# A nanobody against a truncated hemoglobin

The surface covered by the modelled nanobody was a largely helical face of a group 1 truncated hemoglobin from an Oxalobacteraceae bacterium, where charged, polar and aliphatic side chains lay close together.

Target sequence: MPSAIEQTIFDQYGGIPVVTEIVRDFYKRVMRRPNLRRYFLNVDVDHLIQHQIAFVSIAMGRMPHHYVGRNMRAAHQGRGITGASFNLMLELLSDTLNAHGFAENDVLQVLANVSTYKSQIVER

Starting nanobody: EVQLVESGGGLVQPGGSLRLSCVGSGRVVRINRVGWYRQAPGQEPEFLARILIHGFPLYADSVKGRFTISRDLAKSTVYLQMDYLKPEDTAVYYCNARDPRTDEEAWGQGTQVTVSS

The predicted pose of the binder on its target:
Amino acid sequence: MPSAIEQTIFDQYGGIPVVTEIVRDFYKRVMRRPNLRRYFLNVDVDHLIQHQIAFVSIAMGRMPHHYVGRNMRAAHQGRGITGASFNLMLELLSDTLNAHGFAENDVLQVLANVSTYKSQIVER
Amino acid sequence: EVQLVESGGGLVQPGGSLRLSCVGSGRVVRINRVGWYRQAPGQEPEFLARILIHGFPLYADSVKGRFTISRDLAKSTVYLQMDYLKPEDTAVYYCNARDPRTDEEAWGQGTQVTVSS
Repeated sequence: MPSAIEQTIFDQYGGIPVVTEIVRDFYKRVMRRPNLRRYFLNVDVDHLIQHQIAFVSIAMGRMPHHYVGRNMRAAHQGRGITGASFNLMLELLSDTLNAHGFAENDVLQVLANVSTYKSQIVER
Repeated sequence: EVQLVESGGGLVQPGGSLRLSCVGSGRVVRINRVGWYRQAPGQEPEFLARILIHGFPLYADSVKGRFTISRDLAKSTVYLQMDYLKPEDTAVYYCNARDPRTDEEAWGQGTQVTVSS
């Protein structure tokens, strides 16, 4: 069964402890940007970070559950996130993964995976 | 000192294509996010596309499918391929580099693109 067990980016880089560091660093970078910070002014940041740890883990190849997409839309509904703001969040995520030593192809894969959720996050 | 020089603009008929180039000094293209904006007279500048430090492209919805950003690290150059041009694409096109650590920006001088109807 040599091909039945593939190591995901999530597993390869150390699972939840590493994803937690990335998510916290990512939100520090987000909070430095006034045009992004506004999306989070009335949000319980610790609760948001837990949901984002789950999301980033899935983007790193942890097996997604079907209800994650429903929760993704519900979590972002009403925030007014634009395509421009989503793109900027991708830029900051790219910078964060790079700062934490992720290999180039792994960064590209995580960004591609996150991009597949754009229609559930962006409210045009 | 960061320097960016755009080229490749000009006059083109509707439906035509142009490829813009942005040559960056030193390691600018390798270590920065490099992108393209445009500004038509009397309008706010518009983001078009950006290539990230690992080569991941981002596009504004308004140009998705018609414009393609790419880079050549050996030539320190970022390209914007523009296809199916319309009169509404007439503008001055600017290259922009943004330092991912400081958010400091550098801008080129711009290159004029004119799509005649």

All structures and binding effects described here were inferred by computation, not observed in experiments. Residues were numbered sequentially along each chain, without an antibody numbering scheme. Every substitution was in the nanobody, and each mutant was made from and compared with the working design, the best so far.

## 1. Leu58→Lys

Leu58→Lys was expected to give a weaker binder. It put a flexible, positively charged side chain at a hydrophobic position in CDR2, the second binding loop. Neither the starting design nor the mutant could be placed reliably on the target, so contacts could not explain the loss.

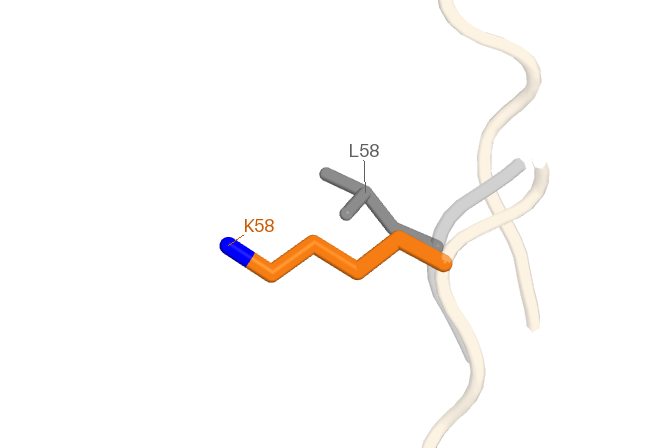
Leu58→Lys, with the old binder overlaid on the new pose, the old side chain gray and the new orange; target residues, elsewhere blue, were too distant to draw. In every panel, a dashed line is a polar contact in that particular model; the discussion ignores those that don't recur across predictions.

## 2. Ile53→His

With Ile53→His, the nanobody was predicted to bind more weakly. A branched hydrocarbon in CDR2 became a polar ring, and the binding geometry remained uncertain.

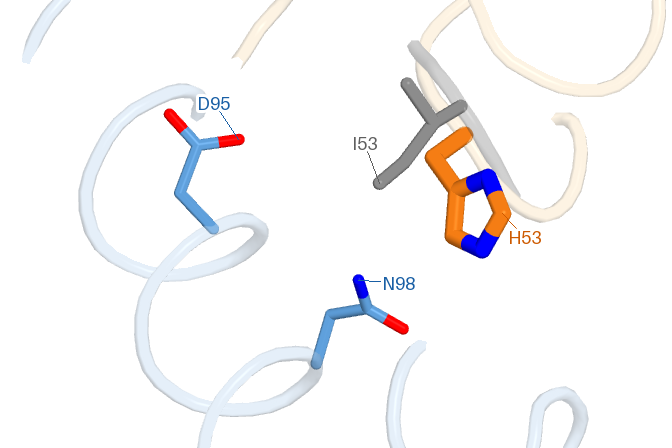
Ile53→His with target Asp95 and Asn98.

## 3. Leu52→Lys

A weaker binder was expected from Leu52→Lys in CDR2. Burying lysine is costly without an acidic partner, but no dependable pose showed whether that applied here.

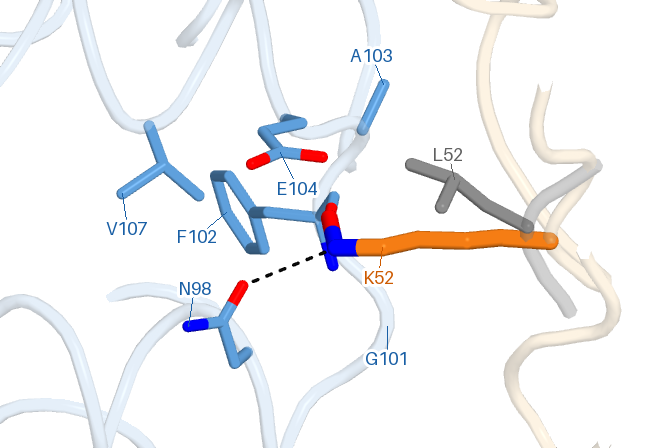
Leu52→Lys with target Asn98, Glu104 and Val107, the old binder overlaid on the new pose.

## 4. Leu52→His

Leu52→His also lowered predicted affinity, again without a trustworthy pose. Both replacements were more polar than leucine, suggesting that hydrophobicity mattered here.

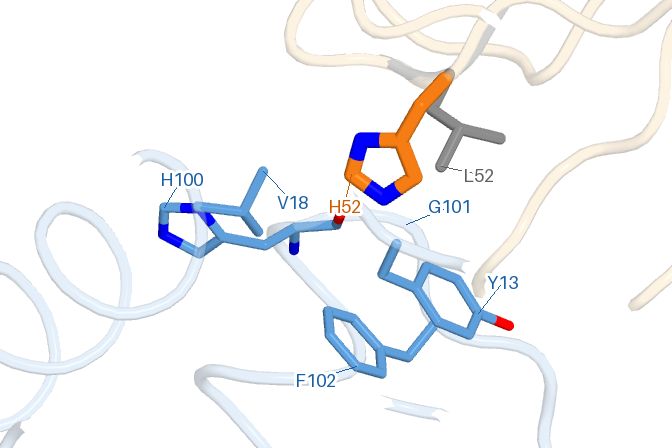
Leu52→His with target Tyr13, His100 and Phe102, the old binder overlaid on the new pose.

## 5. Asp103→Ile

The Asp103→Ile mutant was expected to be a weaker binder. CDR3 lost a negative charge and gained a hydrophobic branch, though neither residue had an identifiable partner.

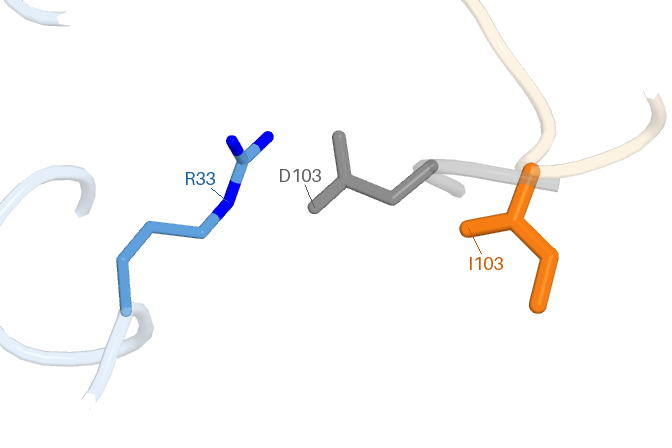
Asp103→Ile with the target's Arg33.

## 6. Arg33→Tyr/Arg98→Met

Arg33→Tyr/Arg98→Met weakened predicted binding. The pair removed positive charges from CDR1 and CDR3. The pose stayed unresolved, and neither substitution could be blamed alone.

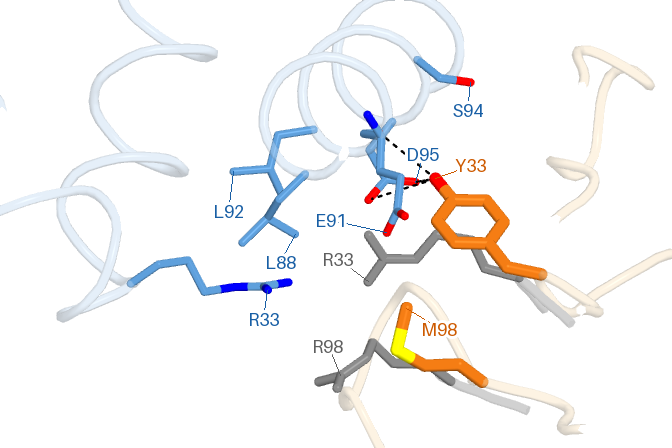
Arg33→Tyr/Arg98→Met with the target's Arg33, Glu91 and Asp95.

## 7. Arg33→Tyr/Leu58→Ala

Arg33→Tyr/Leu58→Ala was expected to yield a weaker binder. CDR1 gained an aromatic ring while CDR2 lost hydrophobic bulk. With no reliable contacts and tyrosine never tested alone, the cause remained open.

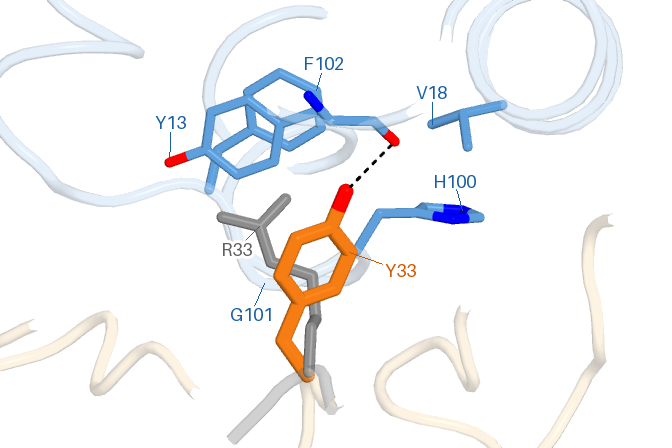
Arg33→Tyr with target Tyr13, His100 and Phe102, the old binder overlaid on the new pose.

## 8. Leu58→His

For Leu58→His, the prediction was a weaker binder. Like lysine, histidine made this position more polar, a possible reason that the uncertain structures could not confirm.

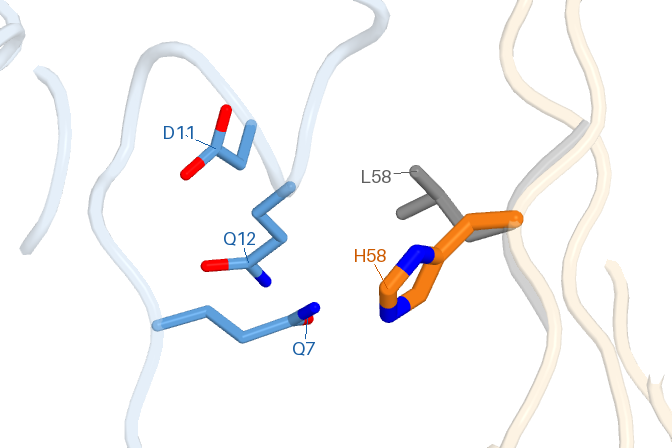
Leu58→His with target Gln7, Asp11 and Gln12, the old binder overlaid on the new pose.

## 9. Phe56→Gln

Phe56→Gln was expected to weaken binding. Trading an aromatic ring in CDR2 for an amide may have removed useful nonpolar surface, although no contacts could be assigned.

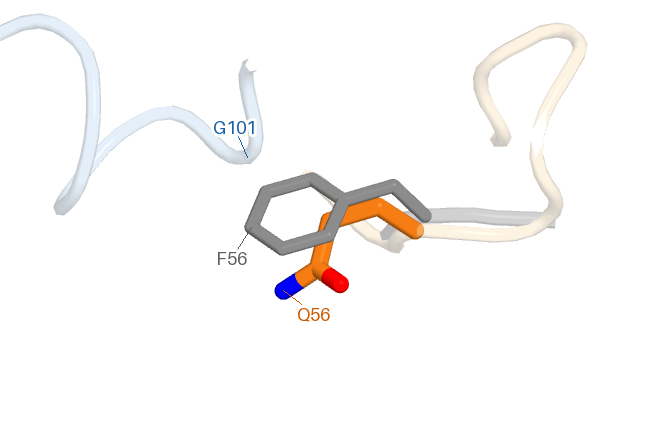
Phe56→Gln with target Gly101, the old binder overlaid on the new pose.

## 10. Leu52→Glu

Leu52→Glu produced a weaker predicted binder with no settled orientation. Positive, negative and largely neutral polar replacements had now all fallen short, consistent with a preference for a nonpolar residue.

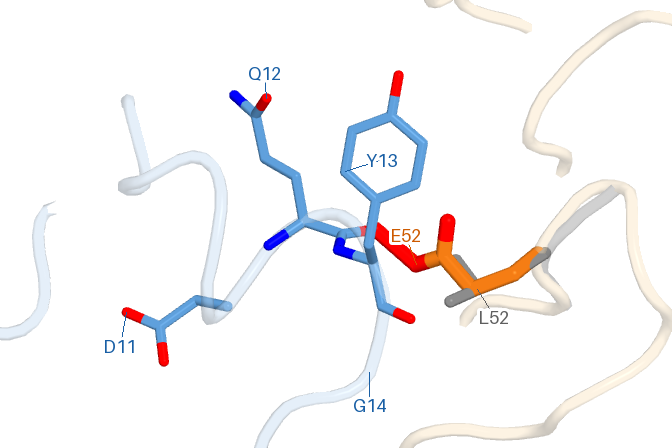
Leu52→Glu with target Asp11, Gln12 and Tyr13, the old binder overlaid on the new pose.

## 11. Leu58→Ile/Tyr59→Phe

The Leu58→Ile/Tyr59→Phe mutant was expected to bind more weakly. These conservative CDR2 substitutions moved a branch point and removed a hydroxyl, but the models could not show which mattered.

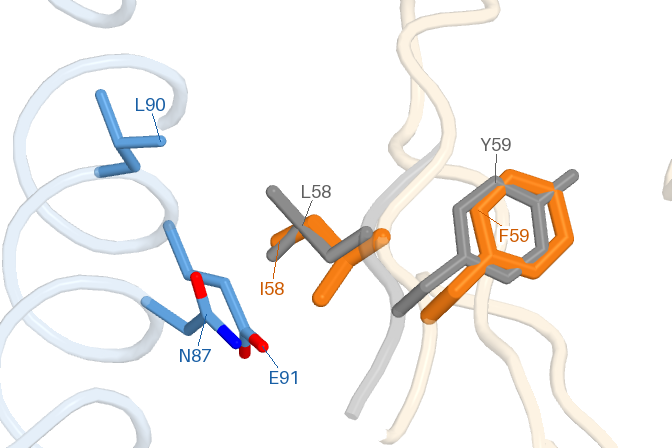
Leu58→Ile/Tyr59→Phe with target Asn87, Leu90 and Glu91.

## 12. Pro100→Arg

Predicted affinity fell with Pro100→Arg. Proline restricts the backbone, so its loss may have loosened CDR3, an inference with no firm pose behind it.

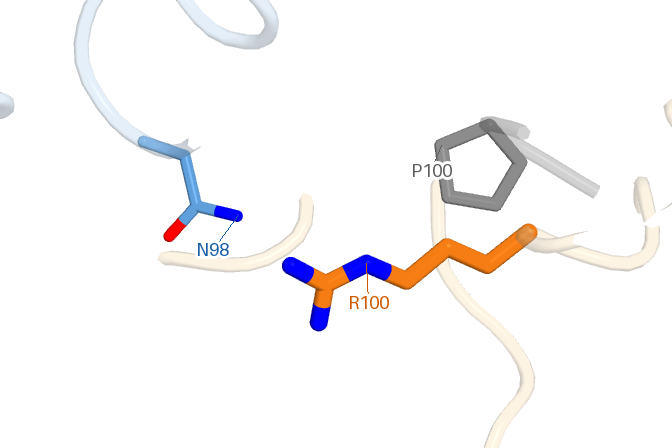
Pro100→Arg with target Asn98, the old binder overlaid on the new pose.

## 13. His54→Ile

His54→Ile was expected to make a weaker binder. This CDR2 side chain lost its ability to form hydrogen bonds, though its partners were unknown. The starting nanobody remained the working design.

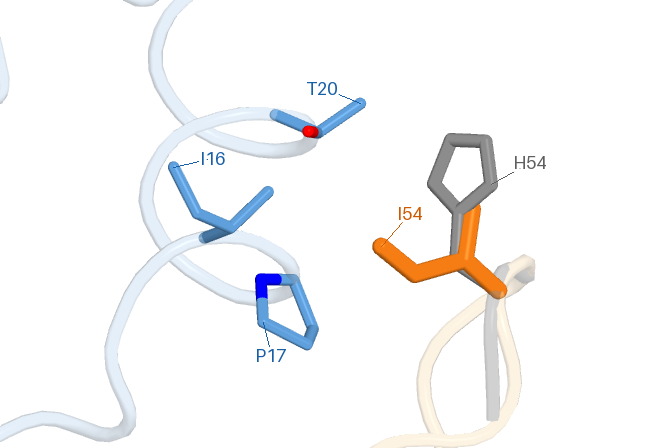
His54→Ile with target Ile16, Pro17 and Thr20, the old binder overlaid on the new pose.

## 14. Arg50→Tyr

The Arg50→Tyr mutant was expected to be a far stronger binder and became the working design. The nanobody now adopted a credible pose, in which Tyr50 of CDR2 only grazed target Glu91. So light a contact hardly explained the gain. Removing arginine's long, charged side chain may have helped the surrounding surface settle against the target.

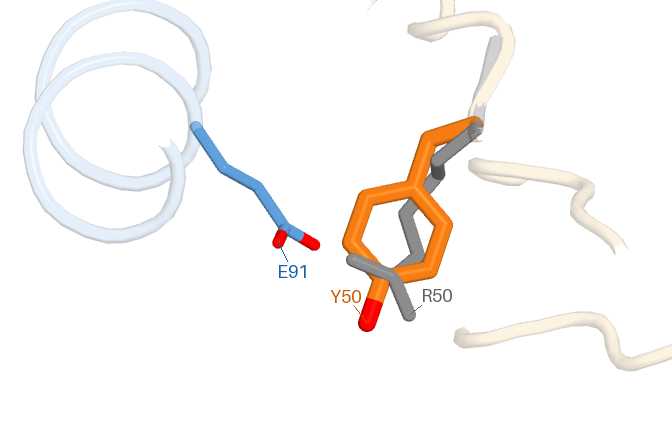
Arg50→Tyr with target Glu91.

## 15. Arg33→Lys

Arg33→Lys was expected to give a weaker binder and was dropped. In CDR1, lysine rested against target Glu91 and formed a salt bridge with it, as arginine had. However, binder Arg98 lost its salt bridges to target Glu91 and Asp95, along with its proximity to the like-charged target Arg33. The lost bridges probably outweighed any relief from repulsion, so a conservative substitution seemed to act through another residue.

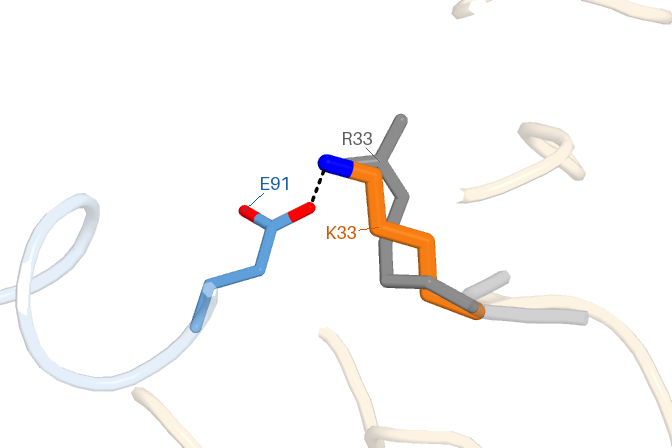
Arg33→Lys with target Glu91.

## 16. Arg33→His

A stronger binder was expected from Arg33→His, which joined Tyr50 in the working design. Histidine gave up the salt bridge to target Glu91 but still lay against that residue, and it gained a hydrogen bond to target Asp95. Binder Tyr50 now also packed against target Glu91. The compact ring may have allowed a closer fit to this acidic patch, worth more than the lost charge pair.

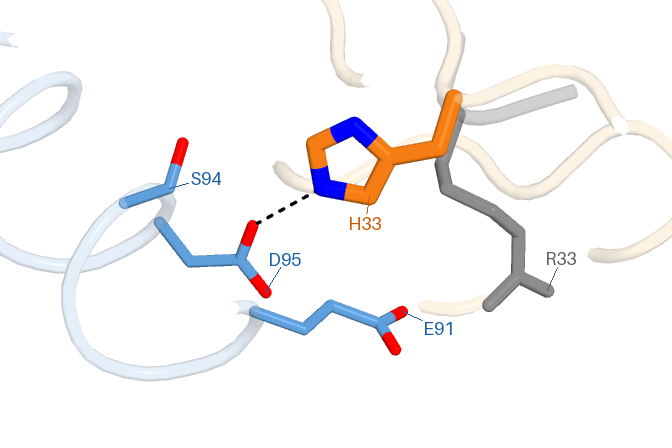
Arg33→His with target Glu91, Ser94 and Asp95.

## 17. Ile31→Thr/Pro57→Leu

With Ile31→Thr/Pro57→Leu, the nanobody was expected to be a stronger binder, and both substitutions were kept. Neither position touched the target consistently before or after, and binder Phe56 lost its contact with target Ala112, so contacts did not explain the gain. A more polar CDR1 or a less constrained CDR2 backbone might have helped, but the two were not tested separately.

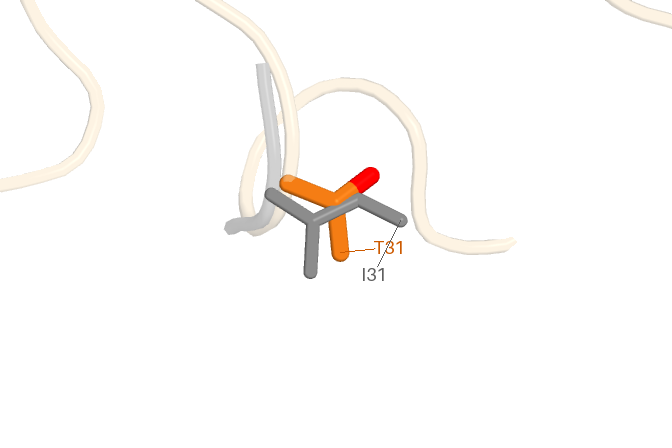
Ile31→Thr, with no target residue near enough to draw.

## 18. Leu58→Ala/Arg98→Tyr

Leu58→Ala/Arg98→Tyr was expected to give a far weaker binder and was discarded. In the working design, Leu58 had nestled against target Asn87 and Leu90, while Arg98 had formed salt bridges to target Glu91 and Asp95 despite lying near target Arg33. The mutant could no longer be positioned with confidence. Alanine lacks leucine's reach and tyrosine lacks arginine's charge, so either loss, or both, could have been responsible.

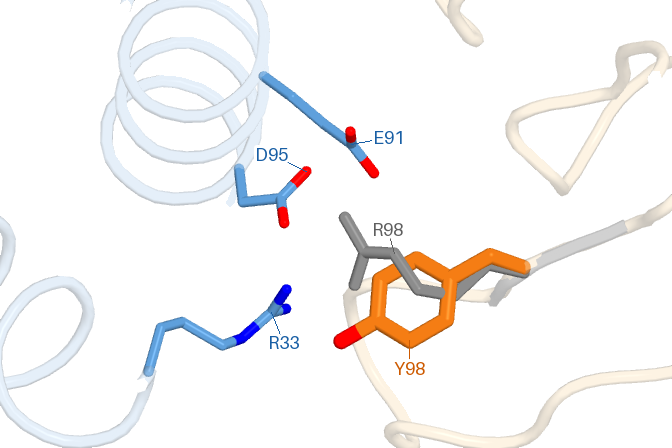
Arg98→Tyr with target Arg33, Glu91 and Asp95, the mutant overlaid on the working design's pose.

## The final design and the target's preferences

The best design was mutant 17, carrying Ile31→Thr/Arg33→His/Arg50→Tyr/Pro57→Leu. It was expected to be a far stronger binder than the start, with an interface modelled at moderate confidence.

Final sequence: EVQLVESGGGLVQPGGSLRLSCVGSGRVVRTNHVGWYRQAPGQEPEFLAYILIHGFLLYADSVKGRFTISRDLAKSTVYLQMDYLKPEDTAVYYCNARDPRTDEEAWGQGTQVTVSS

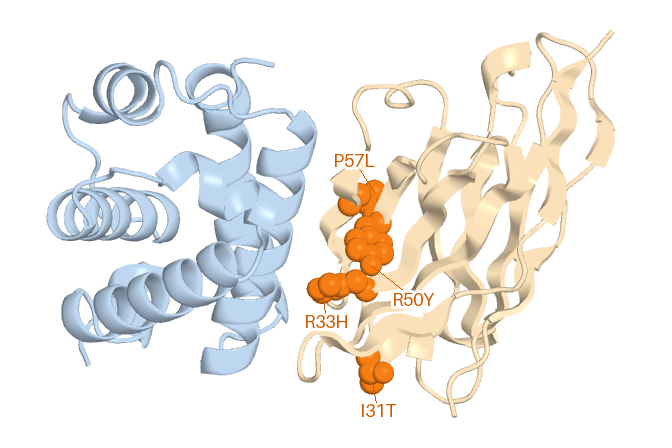
The final complex, with the target pale blue, the binder pale orange and the side chains changed from the start as orange spheres.

At the target's acidic Glu91 and Asp95, the predictions favored close packing with selectively placed positive charge. Binder His33, Tyr50 and Leu52 lay against the glutamate, His33 hydrogen-bonded to the aspartate, Pro100 rested on it, and Arg98 bridged both acids. Binder Asp103 and framework Asp61 paired with target Arg33 and Lys118, respectively, although binder Lys64 brought a like charge near the latter.

Along CDR2, the predictions favored mostly hydrophobic side chains: Ile53 against target Asn98, Phe56 against target Leu108 and Leu111, and Leu58 against target Asn87 and Leu90. Binder His54 supplied a polar ring that hydrogen-bonded to target Asn98 and also touched Glu104, Val107 and Leu108, while binder Tyr59 made a backbone hydrogen bond to target Asn87.

The predictions disfavored polar replacements at binder positions 52, 53, 56 and 58, isoleucine at 54 or 103, and arginine at 100, though these were all tested before a reliable pose emerged. They also disfavored lysine at 33 and the joint loss of Leu58 and Arg98. Their clearest preferences were tyrosine over arginine at 50 and histidine at 33, with the hydrophobic face of CDR2 left intact.